Side-chain preferences of a minibinder against YdaF

The target is YdaF, a bacterial ribosomal N-acetyltransferase, and the binder is a helical protein of 73 residues. All structures described here are computed, and every shift in binding is a prediction with no measurement behind it.

Target sequence: MFSYQLDSDTTLELLAPRHAQELYRVVDENRDHLRPWLGWVEETKSVSDVQGFIRAVQTQVGGNSGFQTAIRHKGDLAGMIGMHGIQWTHRSSSIGYWLAKRLQGQGIMTRACSAYLRHCFGELGLHRMEIRCATDNERSRAIPERLGFTNEGTLRDAEWVTNRFVSHVVYGLLSKDWRKQ

Starting binder sequence: SSLSFLSKLSKKALRYFYRFVKFNWDFLLLEGMSEEAKERYREIMEELDELAERGDKEEFKRILEEARKRYFQ

Predicted complex (target, then binder):
């Protein structure tokens, strides 16, 4: 099936309808951890809401504008990493991600992003990849910083998240910068 | 979603885009197809492959739009 062994304990699995119940459970168990950063968390109230999200992802995949993968760690669903759309004219895209609280600090998301970059710069021939992080989300920001992204500036109050405006740091990485690493 | 961007792609970019289409659609479609349906699908994808290789963006767009209707409507 469409999965990628990231390391001995971790796989990335293309998001499919079979993930709905497990994905809802991870979101529900991690709401306090996720809510400050992800506006959709409050609207995810049932397995049915996740099923709707998965159908939207399948439309994204069928329309060739990106894909999403579930992160499985030691047999349990643990988070997601995916693309927010591809601008084919510009050969650019962006990565979004989240991880269950208990798995923070183990390098899992850094390795997952690295795998995405290899795929996007290699197989997809993209020129530029972007990661946008909330300015006060230190864990999220550490990932593009470790991977050699350039901090390209801050978009002030760029997103309404739950009950506040959140500013975004824009991190960019070019294919040639990736190849030098 | 619109495919108007295809006219702006270089030949190289069109070939990358085709490979992405094939990866995505193989994932979404193949498991659920009869052998007859798979044969037809492969013929369509081979035609797209050839069009991408030649850089024929307008015919690629036309065939891809027709395929989207066949498989995703």
């Amino acid at each position: 099936m469409f999965s990628y062994q990231l390391d001995s304990d971790t796989t990335l699995e293309l998001l499919a309808p079979r993930h709905a119940q497990e994905l809802y459970r991870v979101v529900d168990e991690n709401r306090d951890h996720l809510r400050p950063w992800l506006g959709w968390v409050e609207e995810t109230k049932s397995v049915s809401d996740v099923q709707g999200f998965i159908r939207a992802v399948q439309t994204q995949v069928g329309g060739n504008s990106g894909f999403q993968t579930a992160i499985r760690h030691k047999g349990d669903l643990a988070g997601m990493i995916g693309m927010h759309g591809i601008q084919w004219t510009h050969r650019s895209s962006s990565i979004g991600y989240w991880l269950a609280k208990r798995l923070q600090g183990q390098g899992i998301m850094t390795r997952a992003c690295s795998a995405y970059l290899r795929h996007c710069f290699g197989e997809l021939g993209l020129h530029r990849m972007e990661i946008r992080c909330a300015t006060d989300n230190e864990r999220s920001r550490a990932i593009p910083e470790r991977l050699g992204f350039t901090n390209e500036g801050t978009l002030r109050d760029a997103e309404w998240v739950t009950n506040r405006f959140v500013s975004h740091v824009v991190y960019g990485l070019l294919s040639k910068d990736w190849r030098k690493q | 979603s619109s495919l108007s961007f295809l006219s702006k792609l270089s030949k190289k970019a069109l070939r990358y885009f085709y490979r992405f289409v094939k990866f995505n659609w193989d994932f979404l479609l193949l498991e659920g197809m009869s052998e007859e349906a798979k044969e037809r699908y492969r013929e369509i994808m081979e035609e797209l492959d050839e069009l991408a290789e030649r850089g024929d963006k307008e015919e690629f767009k036309r065939i891809l739009e027709e395929a989207r209707k066949r498989y995703f409507q």

The site on YdaF includes a helical stretch bearing Gln58, Val61, Gly62 and Gly63, followed by loop residues Asn64 and Phe67. Other helices supply Trp88, Thr89, His119 and Leu124, while Phe2 and strand residue Leu14 form a hydrophobic patch. The binder meets this surface mainly through helix 2, flanked by contacts from helices 1 and 4. Each mutant is compared with the working design, the best sequence up to that point. Mutations always refer to the binder.

1. F17L replaces a helix 2 phenylalanine that rests against target Asn64 and Trp88. The mutation is expected to hurt binding. No reliable pose emerges, so the new contacts are unknown, but leucine may lack the flat face needed beside an amide and an indole ring.

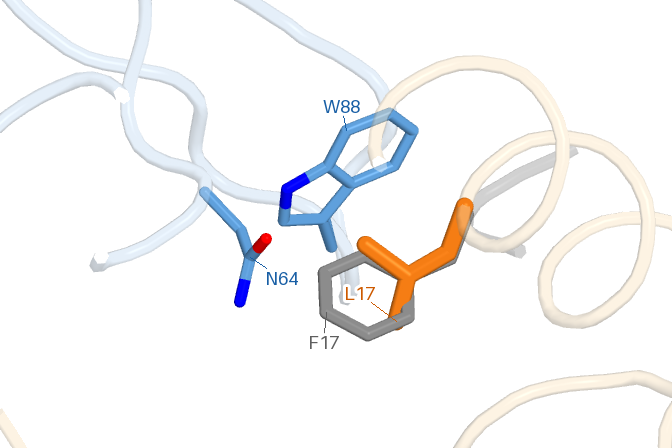
F17L near Asn64 and Trp88, with the old side chain in gray, the new one in orange and target residues in blue. Throughout, dashed lines are the polar contacts of just the one model drawn; some don't hold up in repeat predictions, and the text doesn't count them.

2. F27A removes the helix 2 ring that covers target Phe2 and Leu14. This mutant is a poorer predicted binder. Alanine reaches only Phe2, while binder Phe23 leaves Leu14 and binder Asn24 loses its hydrogen bond to the target's Val61 backbone. A methyl group is probably too small for the patch.

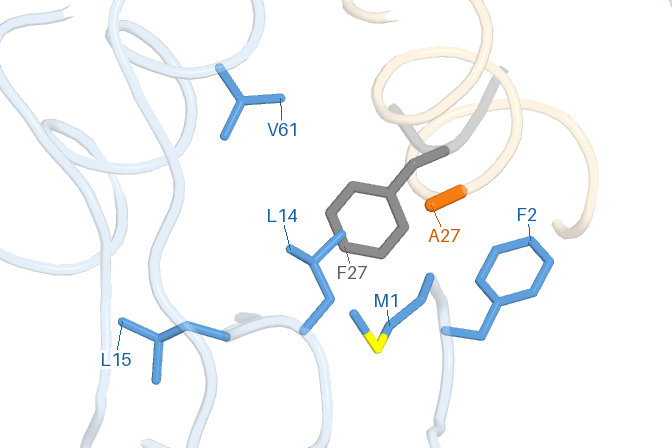
F27A with target Phe2, Leu14 and Val61.

3. F23K puts lysine in place of the helix 2 phenylalanine that contacts target Phe2, Leu14 and Phe67. The change is predicted to be severely damaging. The complex cannot be modelled with confidence, plausibly because a charge is costly to bury among these nonpolar side chains.

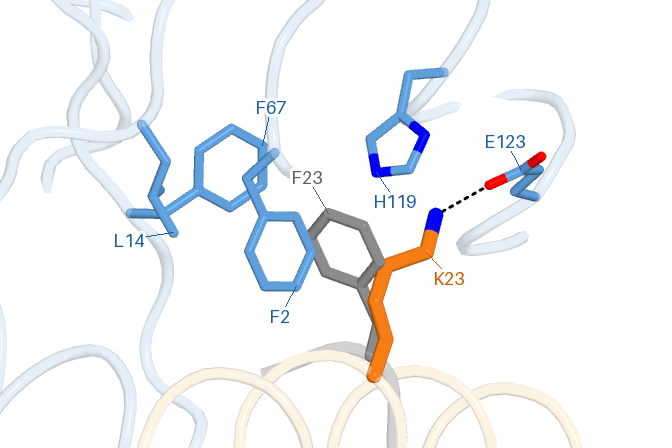
F23K with target Phe2, Leu14 and Phe67.

4. F5L alters helix 1, where phenylalanine lies against target Trp88. The mutant comes out behind in the prediction. Its placement is uncertain, although the result suggests that an aromatic partner suits the tryptophan better than a branched aliphatic one.

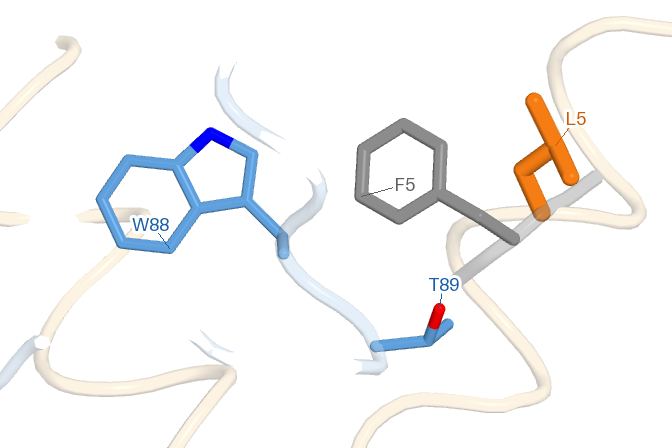
F5L beside target Trp88 and Thr89.

5. F27E exchanges the ring on target Phe2 and Leu14 for an acidic side chain. It is predicted to impair binding. Glutamate touches both residues and Met1, and hydrogen bonds to the Phe2 backbone. However, binder Asn24 and Trp25 lose their hydrogen bonds to the target backbone, and binder Phe23 leaves Leu14. The new bond apparently cannot offset these losses and a charge on a hydrophobic surface.

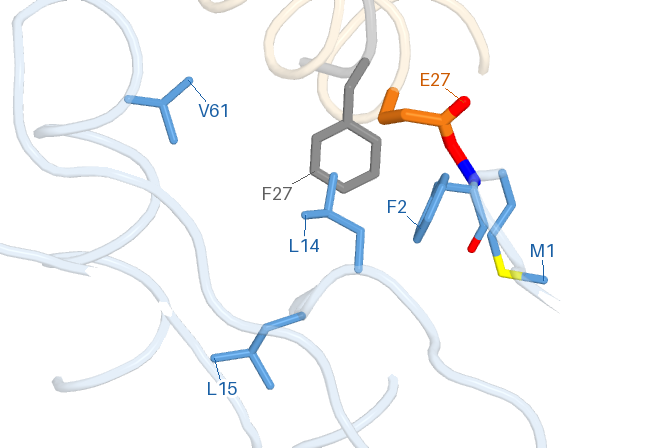
F27E with target Met1, Phe2 and Leu14.

6. F17R introduces arginine where phenylalanine meets target Asn64 and Trp88. The result is a much poorer predicted binder, with no dependable pose. Arginine can stack on tryptophan in principle, but its charge and flexibility may be unsuitable here.

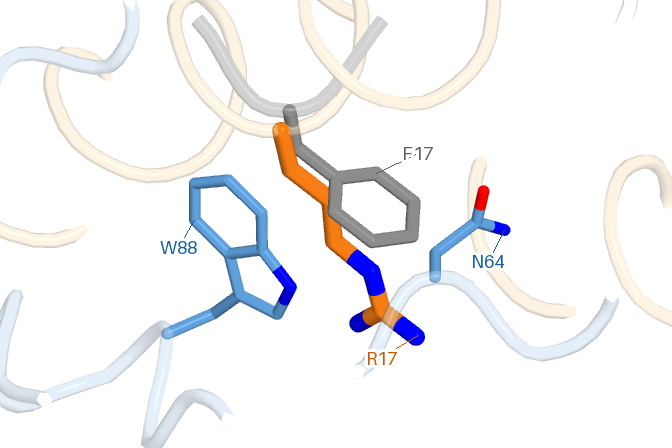
F17R beside target Asn64 and Trp88.

7. F17Y adds a hydroxyl to the same ring against target Asn64 and Trp88. The mutation is expected to help, and it enters the working design. Tyrosine keeps both contacts, consistent with a preference for an aromatic ring. No new interaction appears that would explain its advantage over phenylalanine.

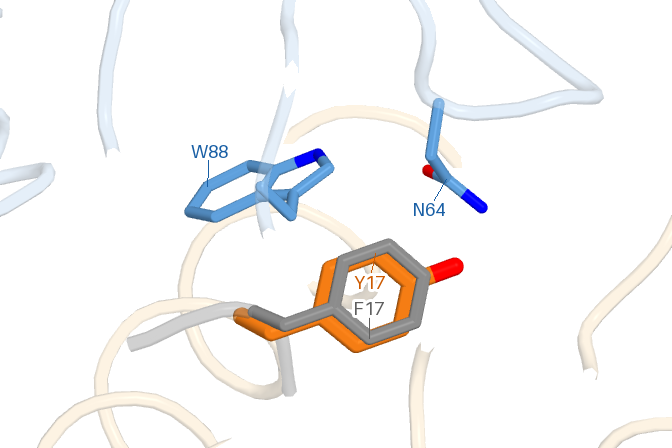
F17Y beside target Asn64 and Trp88.

8. W25Y replaces the helix 2 tryptophan that hydrogen bonds to the backbone of target Gly62. It is predicted to impair binding greatly. Tyrosine finds no stable contact and the binder shifts. Its Lys8, Arg68 and Phe72 lose their contacts, while its Lys12 and Ala13 meet target Arg91, bringing positive charges together. The indole probably anchors the pose with a geometry that tyrosine cannot reproduce.

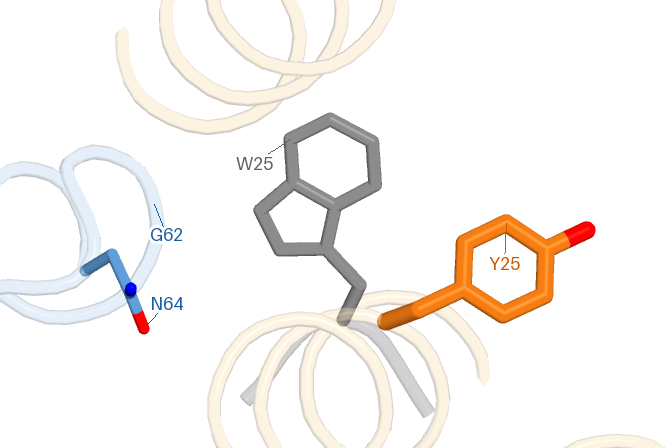
W25Y near target Gly62 and Asn64.

9. F27Y hydroxylates the ring lying on target Phe2 and Leu14. In the prediction, this mutant falls behind. Both contacts persist, so they do not explain the decline, though the hydroxyl may be poorly accommodated in nonpolar surroundings.

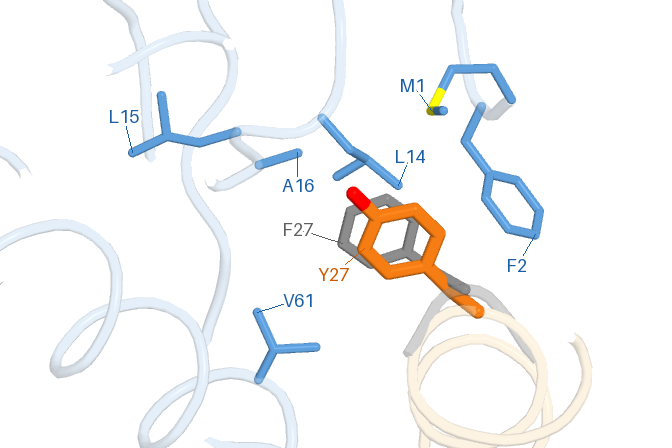
F27Y with target Phe2 and Leu14.

10. R68H changes the helix 4 arginine that hydrogen bonds to the backbone of target Gly63. The mutation is predicted to be advantageous and is retained. Histidine only grazes Gly62 and Gly63, so the arginine's bond seems dispensable. The contacts do not account for the gain, but a shorter, largely neutral side chain may be easier to house at this edge.

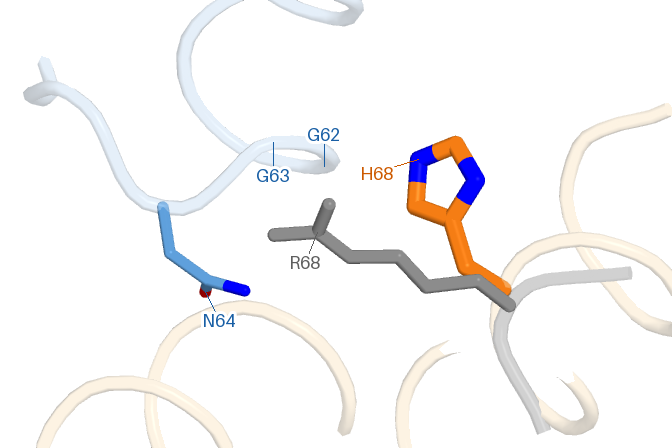
R68H near target Gly62, Gly63 and Asn64.

11. F27M substitutes a flexible thioether for the ring on target Phe2 and Leu14. It is predicted to be tolerated, with no clear gain, and is not adopted. Methionine contacts Phe2 and Phe67. Binder Phe23 trades Leu14 for His119 and binder Glu31 hydrogen bonds to the Met1 backbone, while binder Tyr16 and Leu28 lose Glu123 and Gln58, respectively. Binder Lys12 also nears the like charge of Arg91. Gains and losses may roughly cancel.

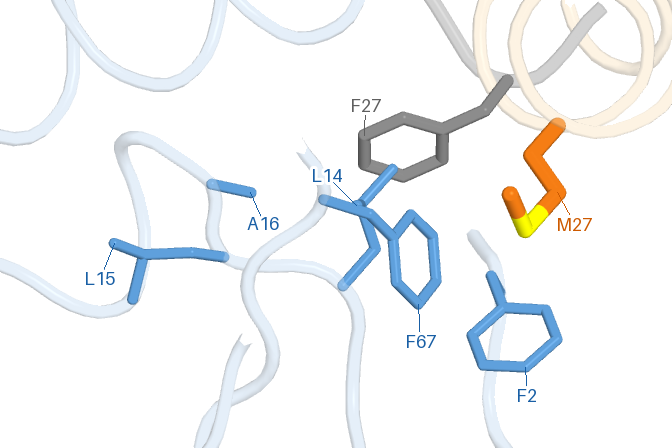
F27M with target Phe2, Leu14 and Phe67.

12. F20Q places a polar amide in the middle of helix 2, where phenylalanine touches target Asn64, Gly66, Phe67, Ile86, Trp88 and Leu124. The mutant comes out ahead in the prediction and becomes the working design. Glutamine keeps Asn64, Trp88 and Leu124 and hydrogen bonds to target His119, and the backbone of binder Tyr17 now bonds to Asn64. Satisfying these polar groups appears to be worth more than the ring's broader packing.

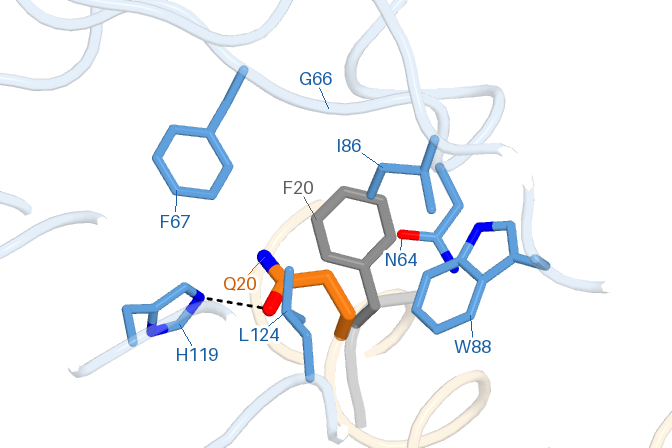
F20Q among target Asn64, Phe67, Trp88, His119 and Leu124.

13. Y17F restores the original phenylalanine where tyrosine contacts target Asn64 and Trp88 and bonds to Asn64 through its backbone. The reversion is expected to hurt considerably. The ring keeps both partners, but the hydrogen bond disappears. Because that bond involves the main chain, the hydroxyl presumably acts indirectly, perhaps by adjusting how the helix sits.

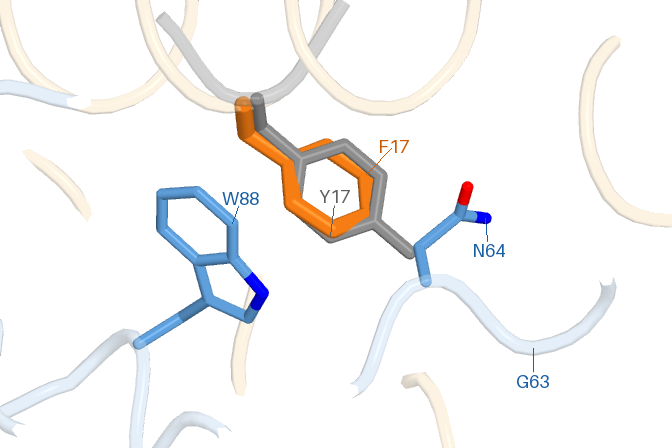
Y17F with target Gly63, Asn64 and Trp88.

14. F27M again replaces the ring on target Phe2 and Leu14, now with Gln20 in the binder. Here it is predicted to be highly damaging. Methionine touches both residues, but Gln20 loses its bond to target His119, and binder Phe23 and Leu28 leave Leu14 and Gln58. The latter losses also occurred in mutant 11, which suggests that the difference lies with Gln20, whose bond may depend on the rigid ring holding the helix in place.

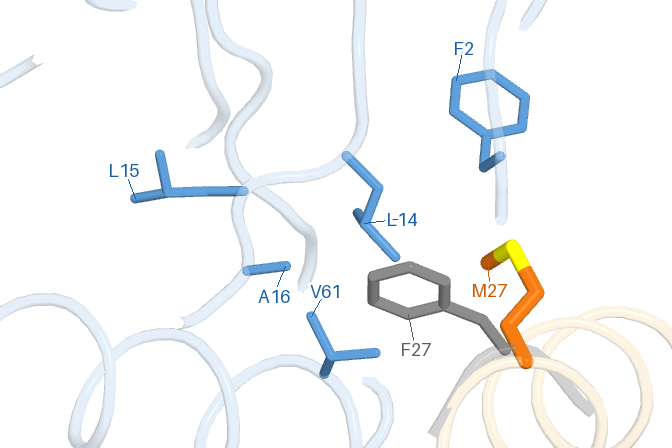
F27M with target Phe2, Leu14 and Val61.

15. Y16P introduces proline early in helix 2, where tyrosine lies on target Glu123, Leu124 and Gly125. Predicted binding is essentially unchanged, and the working design keeps tyrosine. Proline touches only Leu124, implying that the other contacts add little. Its position near the start of the helix may explain why its constrained backbone is accepted.

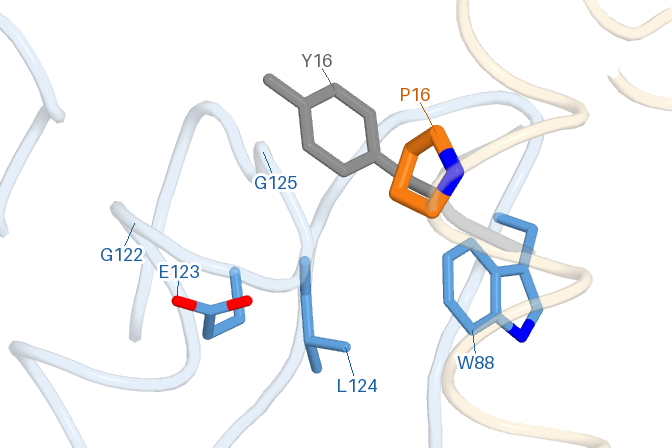
Y16P with target Glu123, Leu124 and Gly125.

The best design overall is mutant 12, which carries F17Y, R68H and F20Q. It is a far better predicted binder than the starting sequence, and its interface is modelled with confidence.

Final binder sequence: SSLSFLSKLSKKALRYYYRQVKFNWDFLLLEGMSEEAKERYREIMEELDELAERGDKEEFKRILEEAHKRYFQ

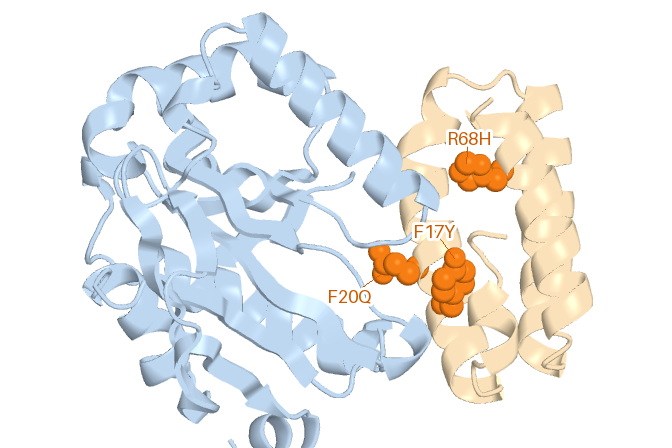
The final complex, with the target in pale blue, the binder in pale orange and side chains that differ from the start as orange spheres.

For this site, the predictions favor a helix with aromatic side chains around a polar center. On the binder, Phe23 and Phe27 cover target Phe2 and Leu14, Phe5 and Tyr17 rest on Trp88, and Trp25 bonds to the Gly62 backbone. Between these groups, Gln20 bonds to target His119, while Asn24 bonds to Asn64 and the Val61 backbone, although Asn24 itself is not varied. Position 16 appears permissive, and histidine is preferred to arginine at position 68.

The predictions disfavor the charged residues tried at positions 17, 23 and 27, leucine at 5 or 17, and tyrosine at 25. Aromatic rings are not interchangeable, since position 17 prefers tyrosine and position 27 prefers phenylalanine. Position 27 also fares poorly with alanine and, once Gln20 is present, with methionine, so a substitution tolerated in one design needs reassessing when the rest of the interface changes.